# A nanobody against the NrdR ATP-cone domain

The surface this nanobody covers is mostly helical, mixing nonpolar and charged side chains, with some strand and loop residues alongside. It belongs to the ATP-cone domain of the transcriptional repressor NrdR from Dechloromonas aromatica.

Target: PQVVKKNGLRTEFSRAKLRASLELALRKRPVSIESVDAAVADIEERLLSAGEREVTTQQLGELVMRELKKLDKVAYIRFASVYRNFEDVDA

Starting nanobody: QLQLVESGGGLVQAGGSMRLSCAASGFTDVDAMGWHRQAPGKQRELVAKIYAIFTNYDDSVKGRFTISRDNTKNTVYLQMNSLKVEDTAVYYCAAGEFVNGRLYYYWGQGTQVTVSS

Modelled complex:
Amino acid sequence: PQVVKKNGLRTEFSRAKLRASLELALRKRPVSIESVDAAVADIEERLLSAGEREVTTQQLGELVMRELKKLDKVAYIRFASVYRNFEDVDA
Amino acid sequence: QLQLVESGGGLVQAGGSMRLSCAASGFTDVDAMGWHRQAPGKQRELVAKIYAIFTNYDDSVKGRFTISRDNTKNTVYLQMNSLKVEDTAVYYCAAGEFVNGRLYYYWGQGTQVTVSS
């Protein structure tokens, strides 16, 4: 699916970039590579299930937070703190 | 000691281009980076920010400015094209780092960008 950024630009969905986002939050956390792979696959499945509709970066961020919450609460708090500040600081 | 050092500012004619750089030193793991700007007498406003695959731009600069980041050097860049007089401001680099359960934000000293007509 296409990823629609807040500025209206569209980019192709990238599994590698999604994985890197999860890995950034999970740095130094005791989470296996296998668990990260499963989380990426779950997000991809949800995006494919939604069909060809565009996905906003906000929706993608929410999916990432959902998976991180399952994987590791510290990583979830890290990502949520950074991401929410990322989205809200410009107000 | 933690530092953010901006470079690349200066005087440019309207319609021109300029590239800002910001190097972060002393940080172990920087999460988000970005650029803000402040014109005289105005509040500091977001210009662009980058976190992993996510980028966000103020509406006034989208299509003209591009943020990018070199994670290996903890350096963030702002490519500014099609500059307008209203882009004149002090541009501040910002970095967010998550340490011990808290998110800390750090700011650079700022670099002046002046766009002349």

All structures and binding outcomes here are computer predictions rather than measurements. Each variant is compared with the parent sequence, the best design so far, and its mutations carry forward only where stated. Numbering is sequential along each chain, without an antibody scheme.

## Variant 1

Q: What do Y to F at position 51 and T to I at position 55 do in CDR2?

A: Predicted binding is essentially unchanged. The ring at 51 stays against target F79, V82 and F86, trading L24 for Y83, so its hydroxyl seems dispensable. Position 55 loses its hydrogen bond to target K5.

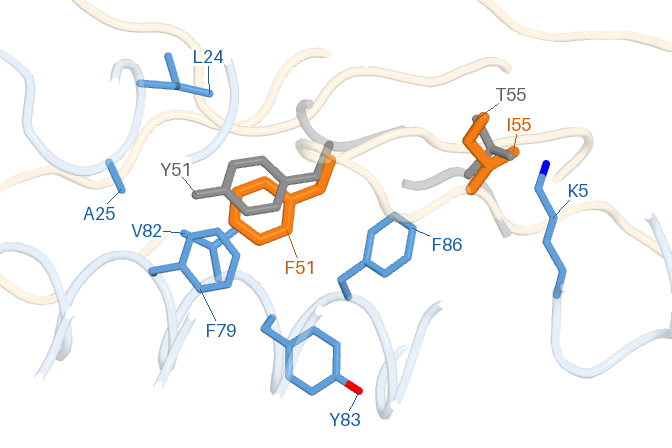
Y to F at position 51 and T to I at position 55 (old gray, new orange), with target K5, F79 and F86 in blue. Throughout, dashed lines are the polar contacts of just the one model drawn; the text follows the consensus of the predictions, so the two can differ.

## Variant 2

Q: What about Y to W at position 51 with N to F at position 56?

A: The pair is expected to hurt binding, and no reliable complex emerges. Tryptophan may crowd the tyrosine's nonpolar site, while phenylalanine cannot reproduce N56's hydrogen bond to target D90.

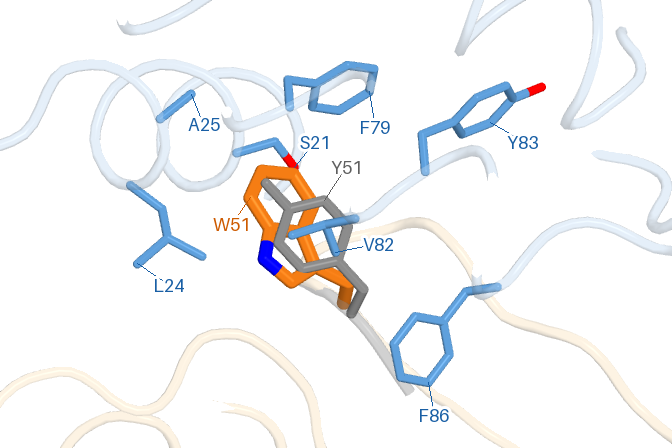
Y to W at position 51, near target L24, F79 and F86.

## Variant 3

Q: How does Y to F at position 51 fare with N to K at position 56?

A: Predicted binding is improved, and this becomes the parent sequence. F51 packs as in variant 1. K56 still lies against target F86, but replaces the hydrogen bond to D90 with a salt bridge, a plausible contribution to the pair's gain.

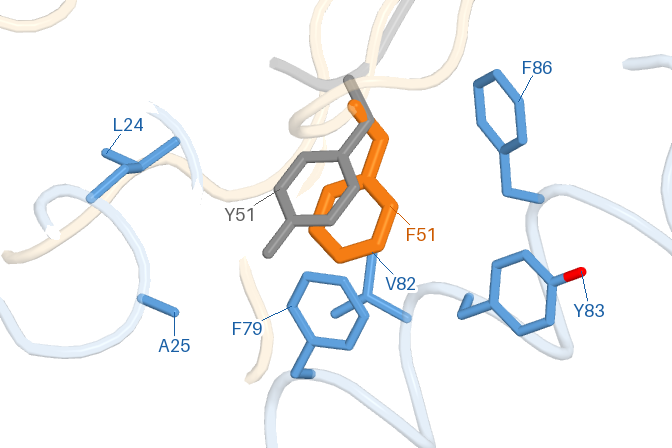
Y to F at position 51, beside target F79, Y83 and F86.

## Variant 4

Q: What follows from V to I at position 30 and T to I at position 55?

A: Expected affinity stays about level. In CDR1, I30 gains a backbone hydrogen bond to target R27, and I55 rests against target K5. These added contacts bring no evident benefit.

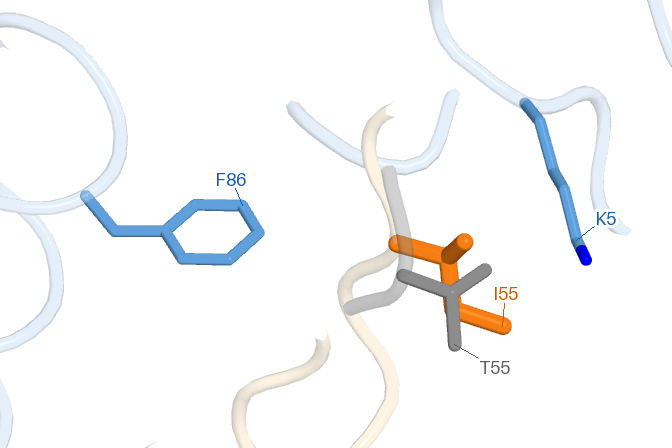
T to I at position 55, with target K5 and F86.

## Variant 5

Q: How about K to V at position 49, I to F at position 50 and F to N at position 54?

A: Predicted binding is sharply reduced, and the binder's placement becomes uncertain. In the parent sequence, K49 hydrogen-bonds to the target backbone at F86 and V89, I50 makes little contact, and F54 fits against target T57, G61, F79, Y83 and F86. Losing the amine and that ring could both matter.

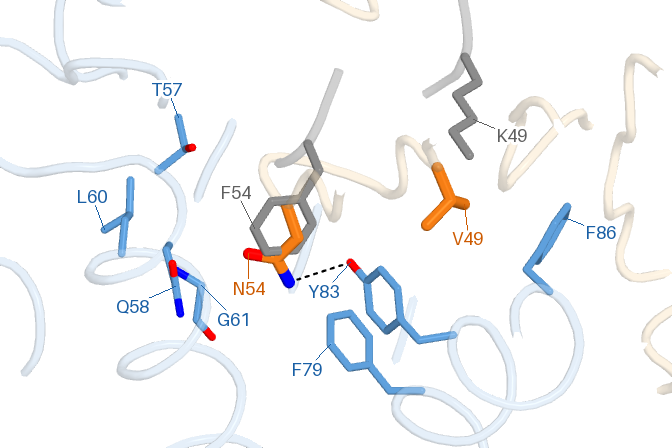
F to N at position 54 and K to V at position 49, near target F79 and F86.

## Variant 6

Q: What happens with I to R at position 53 and T to D at position 55?

A: They are expected to reduce affinity greatly, leaving no dependable structure. I53 lies against target L60, where a charge is probably costly to bury. T55 only grazes the target, so aspartate's role is unclear.

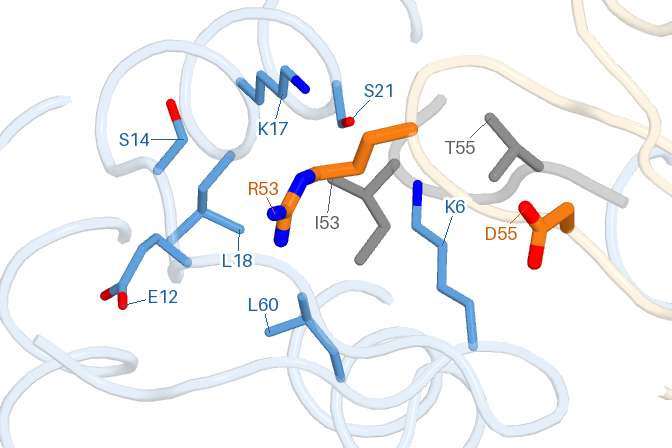
I to R at position 53 and T to D at position 55, near target K6, K17 and L60.

## Variant 7

Q: And I to V at position 53 with Y to F at position 57?

A: Predicted binding holds steady. V53 keeps the contact with target L60 and the backbone hydrogen bond to S21, and adds K17. Position 57 loses its contact with target L9, apparently at little cost.

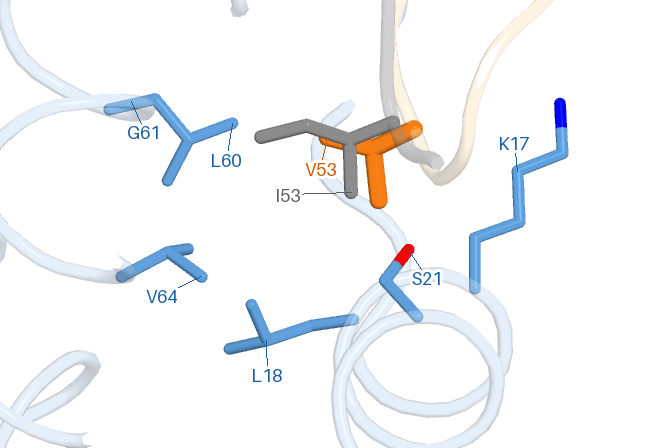
I to V at position 53, beside target K17, S21 and L60.

## Variant 8

Q: What comes of A to L at position 52 and Y to D at position 105?

A: Little changes in expected affinity. L52 reaches target L24 as well as S21 and F79, and its neighbours pack more extensively. Polar losses may offset this, including Y105's hydrogen bond to target N85 and K56's salt bridge to target D90.

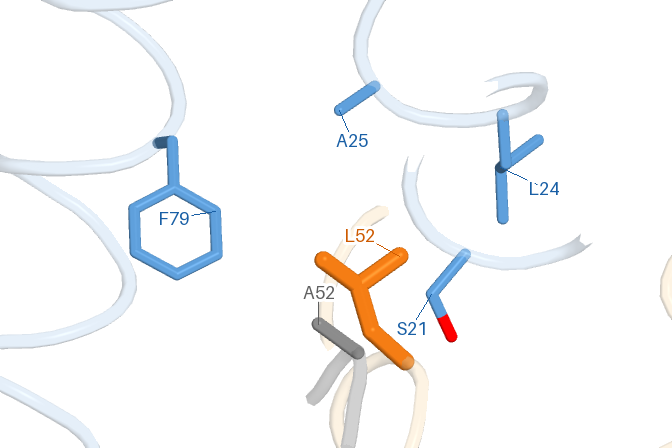
A to L at position 52, with target S21, L24 and F79.

## Variant 9

Q: How do A to R at position 52 and L to A at position 103 fare?

A: They are expected to hurt binding badly, and the complex cannot be modelled reliably. Arginine probably fits poorly beside target F79, while alanine would shorten the CDR3 side chain covering target V82 and N85.

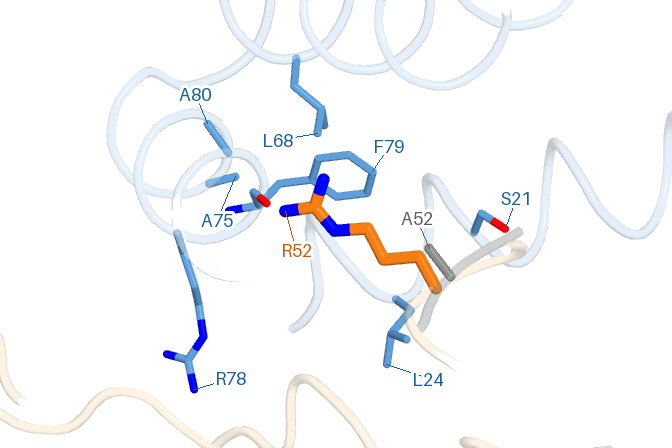
A to R at position 52, overlaid on the parent's pose near target S21 and F79.

## Variant 10

Q: What about T to F at position 28, F to T at position 51 and Y to Q at position 105?

A: Predicted binding is greatly reduced, with no trustworthy arrangement. Threonine probably cannot fill F51's place among the target's aromatic rings. T28's glancing contact and Y105's bond to target N85 may change too, so the cause stays open.

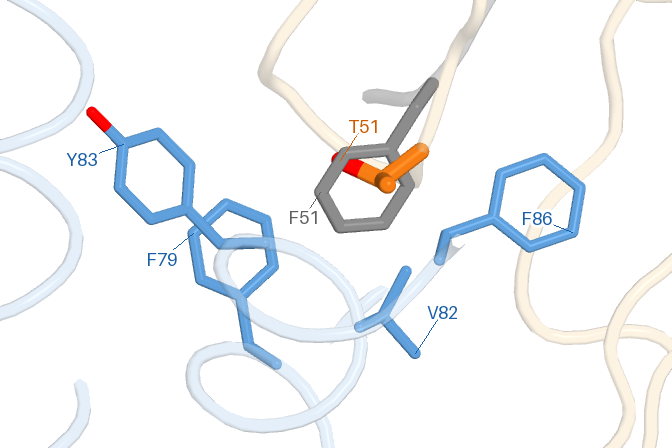
F to T at position 51, among target F79, V82, Y83 and F86.

## Variant 11

Q: What do D to Y at position 29 and F to S at position 54 do?

A: Expected affinity falls steeply, and the new contacts are uncertain. The mutations remove the charge that pairs with target R27 and R78, and the ring that meets target F79, Y83 and F86. Either loss could be responsible.

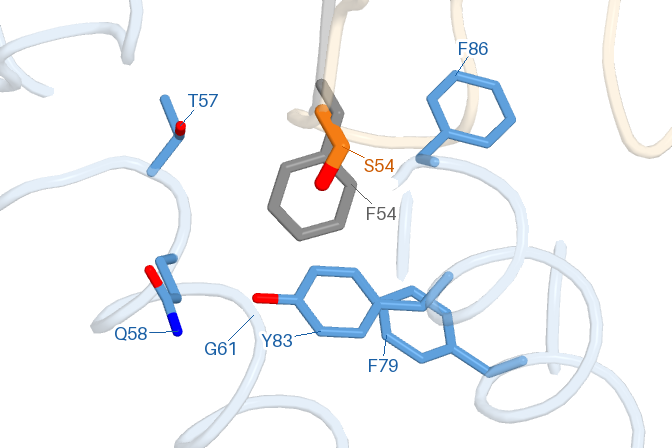
F to S at position 54, near target F79, Y83 and F86.

## Variant 12

Q: And F to R at position 51 with K to L at position 56?

A: Predicted binding is much reduced, without a credible complex. Arginine would bring charge to the nonpolar patch around target F79 and V82, and leucine cannot form a salt bridge with target D90.

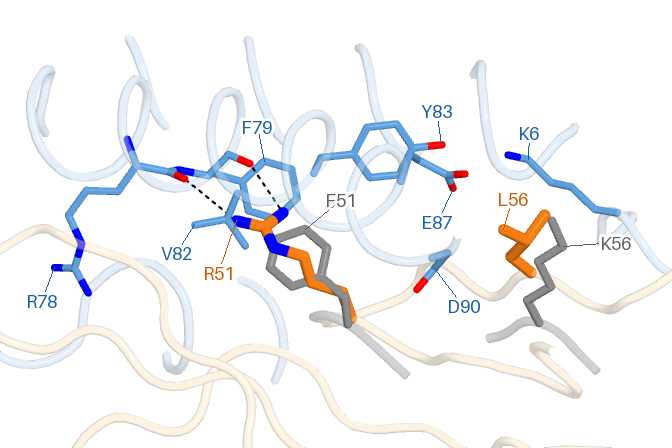
F to R at position 51 and K to L at position 56, with target F79, V82 and D90.

## Variant 13

Q: What results from T to I at position 55 and K to S at position 56?

A: The pair is expected to reduce affinity. S56 still touches target F86 but lacks the salt bridge to D90, while I55 only skims the surface. Losing lysine may explain this, although variant 8 loses the same bridge without a net penalty.

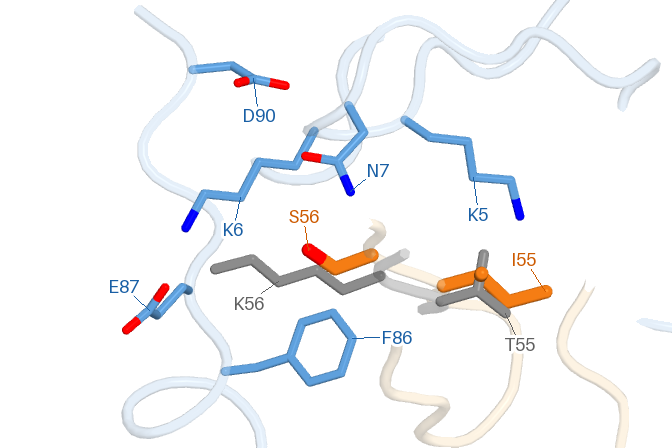
K to S at position 56 and T to I at position 55, near target K5, F86 and D90.

## Variant 14

Q: How about A to L at position 52, I to M at position 53 and F to Y at position 98?

A: Predicted binding is greatly improved, and all three mutations join the parent sequence. L52 adds target L24, flexible M53 packs against target L18 and S21 besides L60, and Y98 stays on target R78 and S81. Fuller packing against the helices may explain the gain, though no mutation is tested alone.

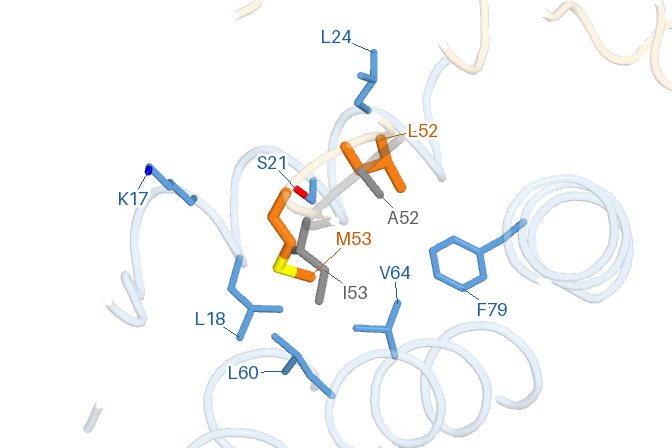
I to M at position 53 and A to L at position 52, beside target L18, L24 and L60.

## Variant 15

Q: What happens with T to I at position 55 and G to L at position 96?

A: They are expected to enhance affinity, and both carry forward. Where glycine makes no lasting contact, L96 in CDR3 reaches target V82, while I55 remains marginal. The added nonpolar contact plausibly helps, but the two effects are not separated.

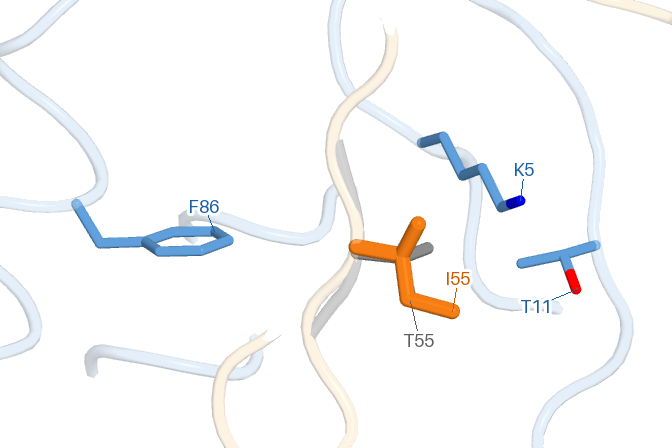
T to I at position 55, with target K5, T11 and F86.

## Variant 16

Q: What follows from D to N at position 29 and M to G at position 53?

A: Predicted binding is reduced. Neutral N29 hydrogen-bonds to target R27 but forfeits the salt bridges to R27 and R78. G53 keeps the backbone bond to target S21 but loses the packing against K17, L18, S21 and L60. Both losses may contribute.

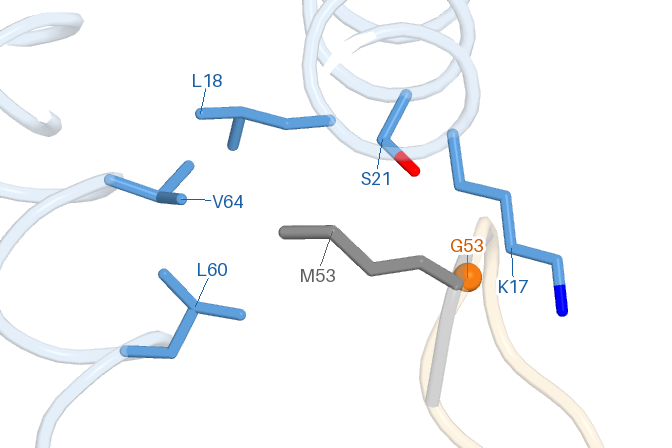
M to G at position 53, near target K17, L18, S21 and L60.

## What this target wants

The best design is variant 15, with predicted binding greatly improved over the start: QLQLVESGGGLVQAGGSMRLSCAASGFTDVDAMGWHRQAPGKQRELVAKIFLMFIKYDDSVKGRFTISRDNTKNTVYLQMNSLKVEDTAVYYCAALEYVNGRLYYYWGQGTQVTVSS

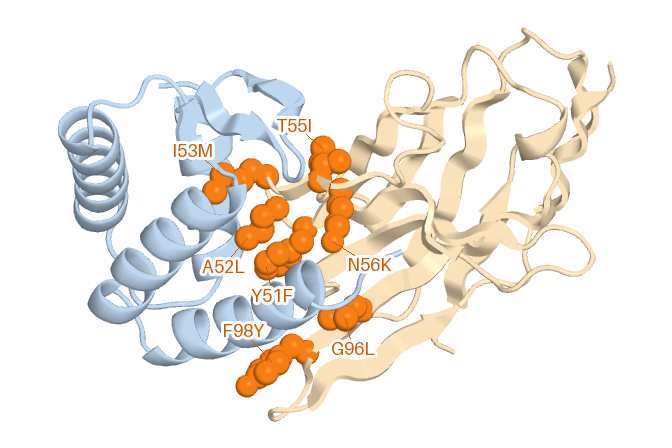
The final complex, with the target pale blue, the binder pale orange and changed side chains as orange spheres.

The predictions favor a nonpolar CDR2 core: F51 and F54 against target F79, Y83 and F86, with L52 and M53 reaching target L24, L18 and L60. In CDR3, L96, Y98 and L103 cover the target helix around S81 and V82.

Around this core they favor complementary polar groups: D29 and D31 by the target's arginines, K56 opposite target D90, and K49 bonding to the target backbone. Position 55 accepts threonine or isoleucine.

Since every variant combines mutations, the cautions are inferences: avoid charge at positions 51 to 53, small polar replacements for the rings at 51 and 54, tryptophan at 51, glycine at 53, and removing the charges at 29 and 56.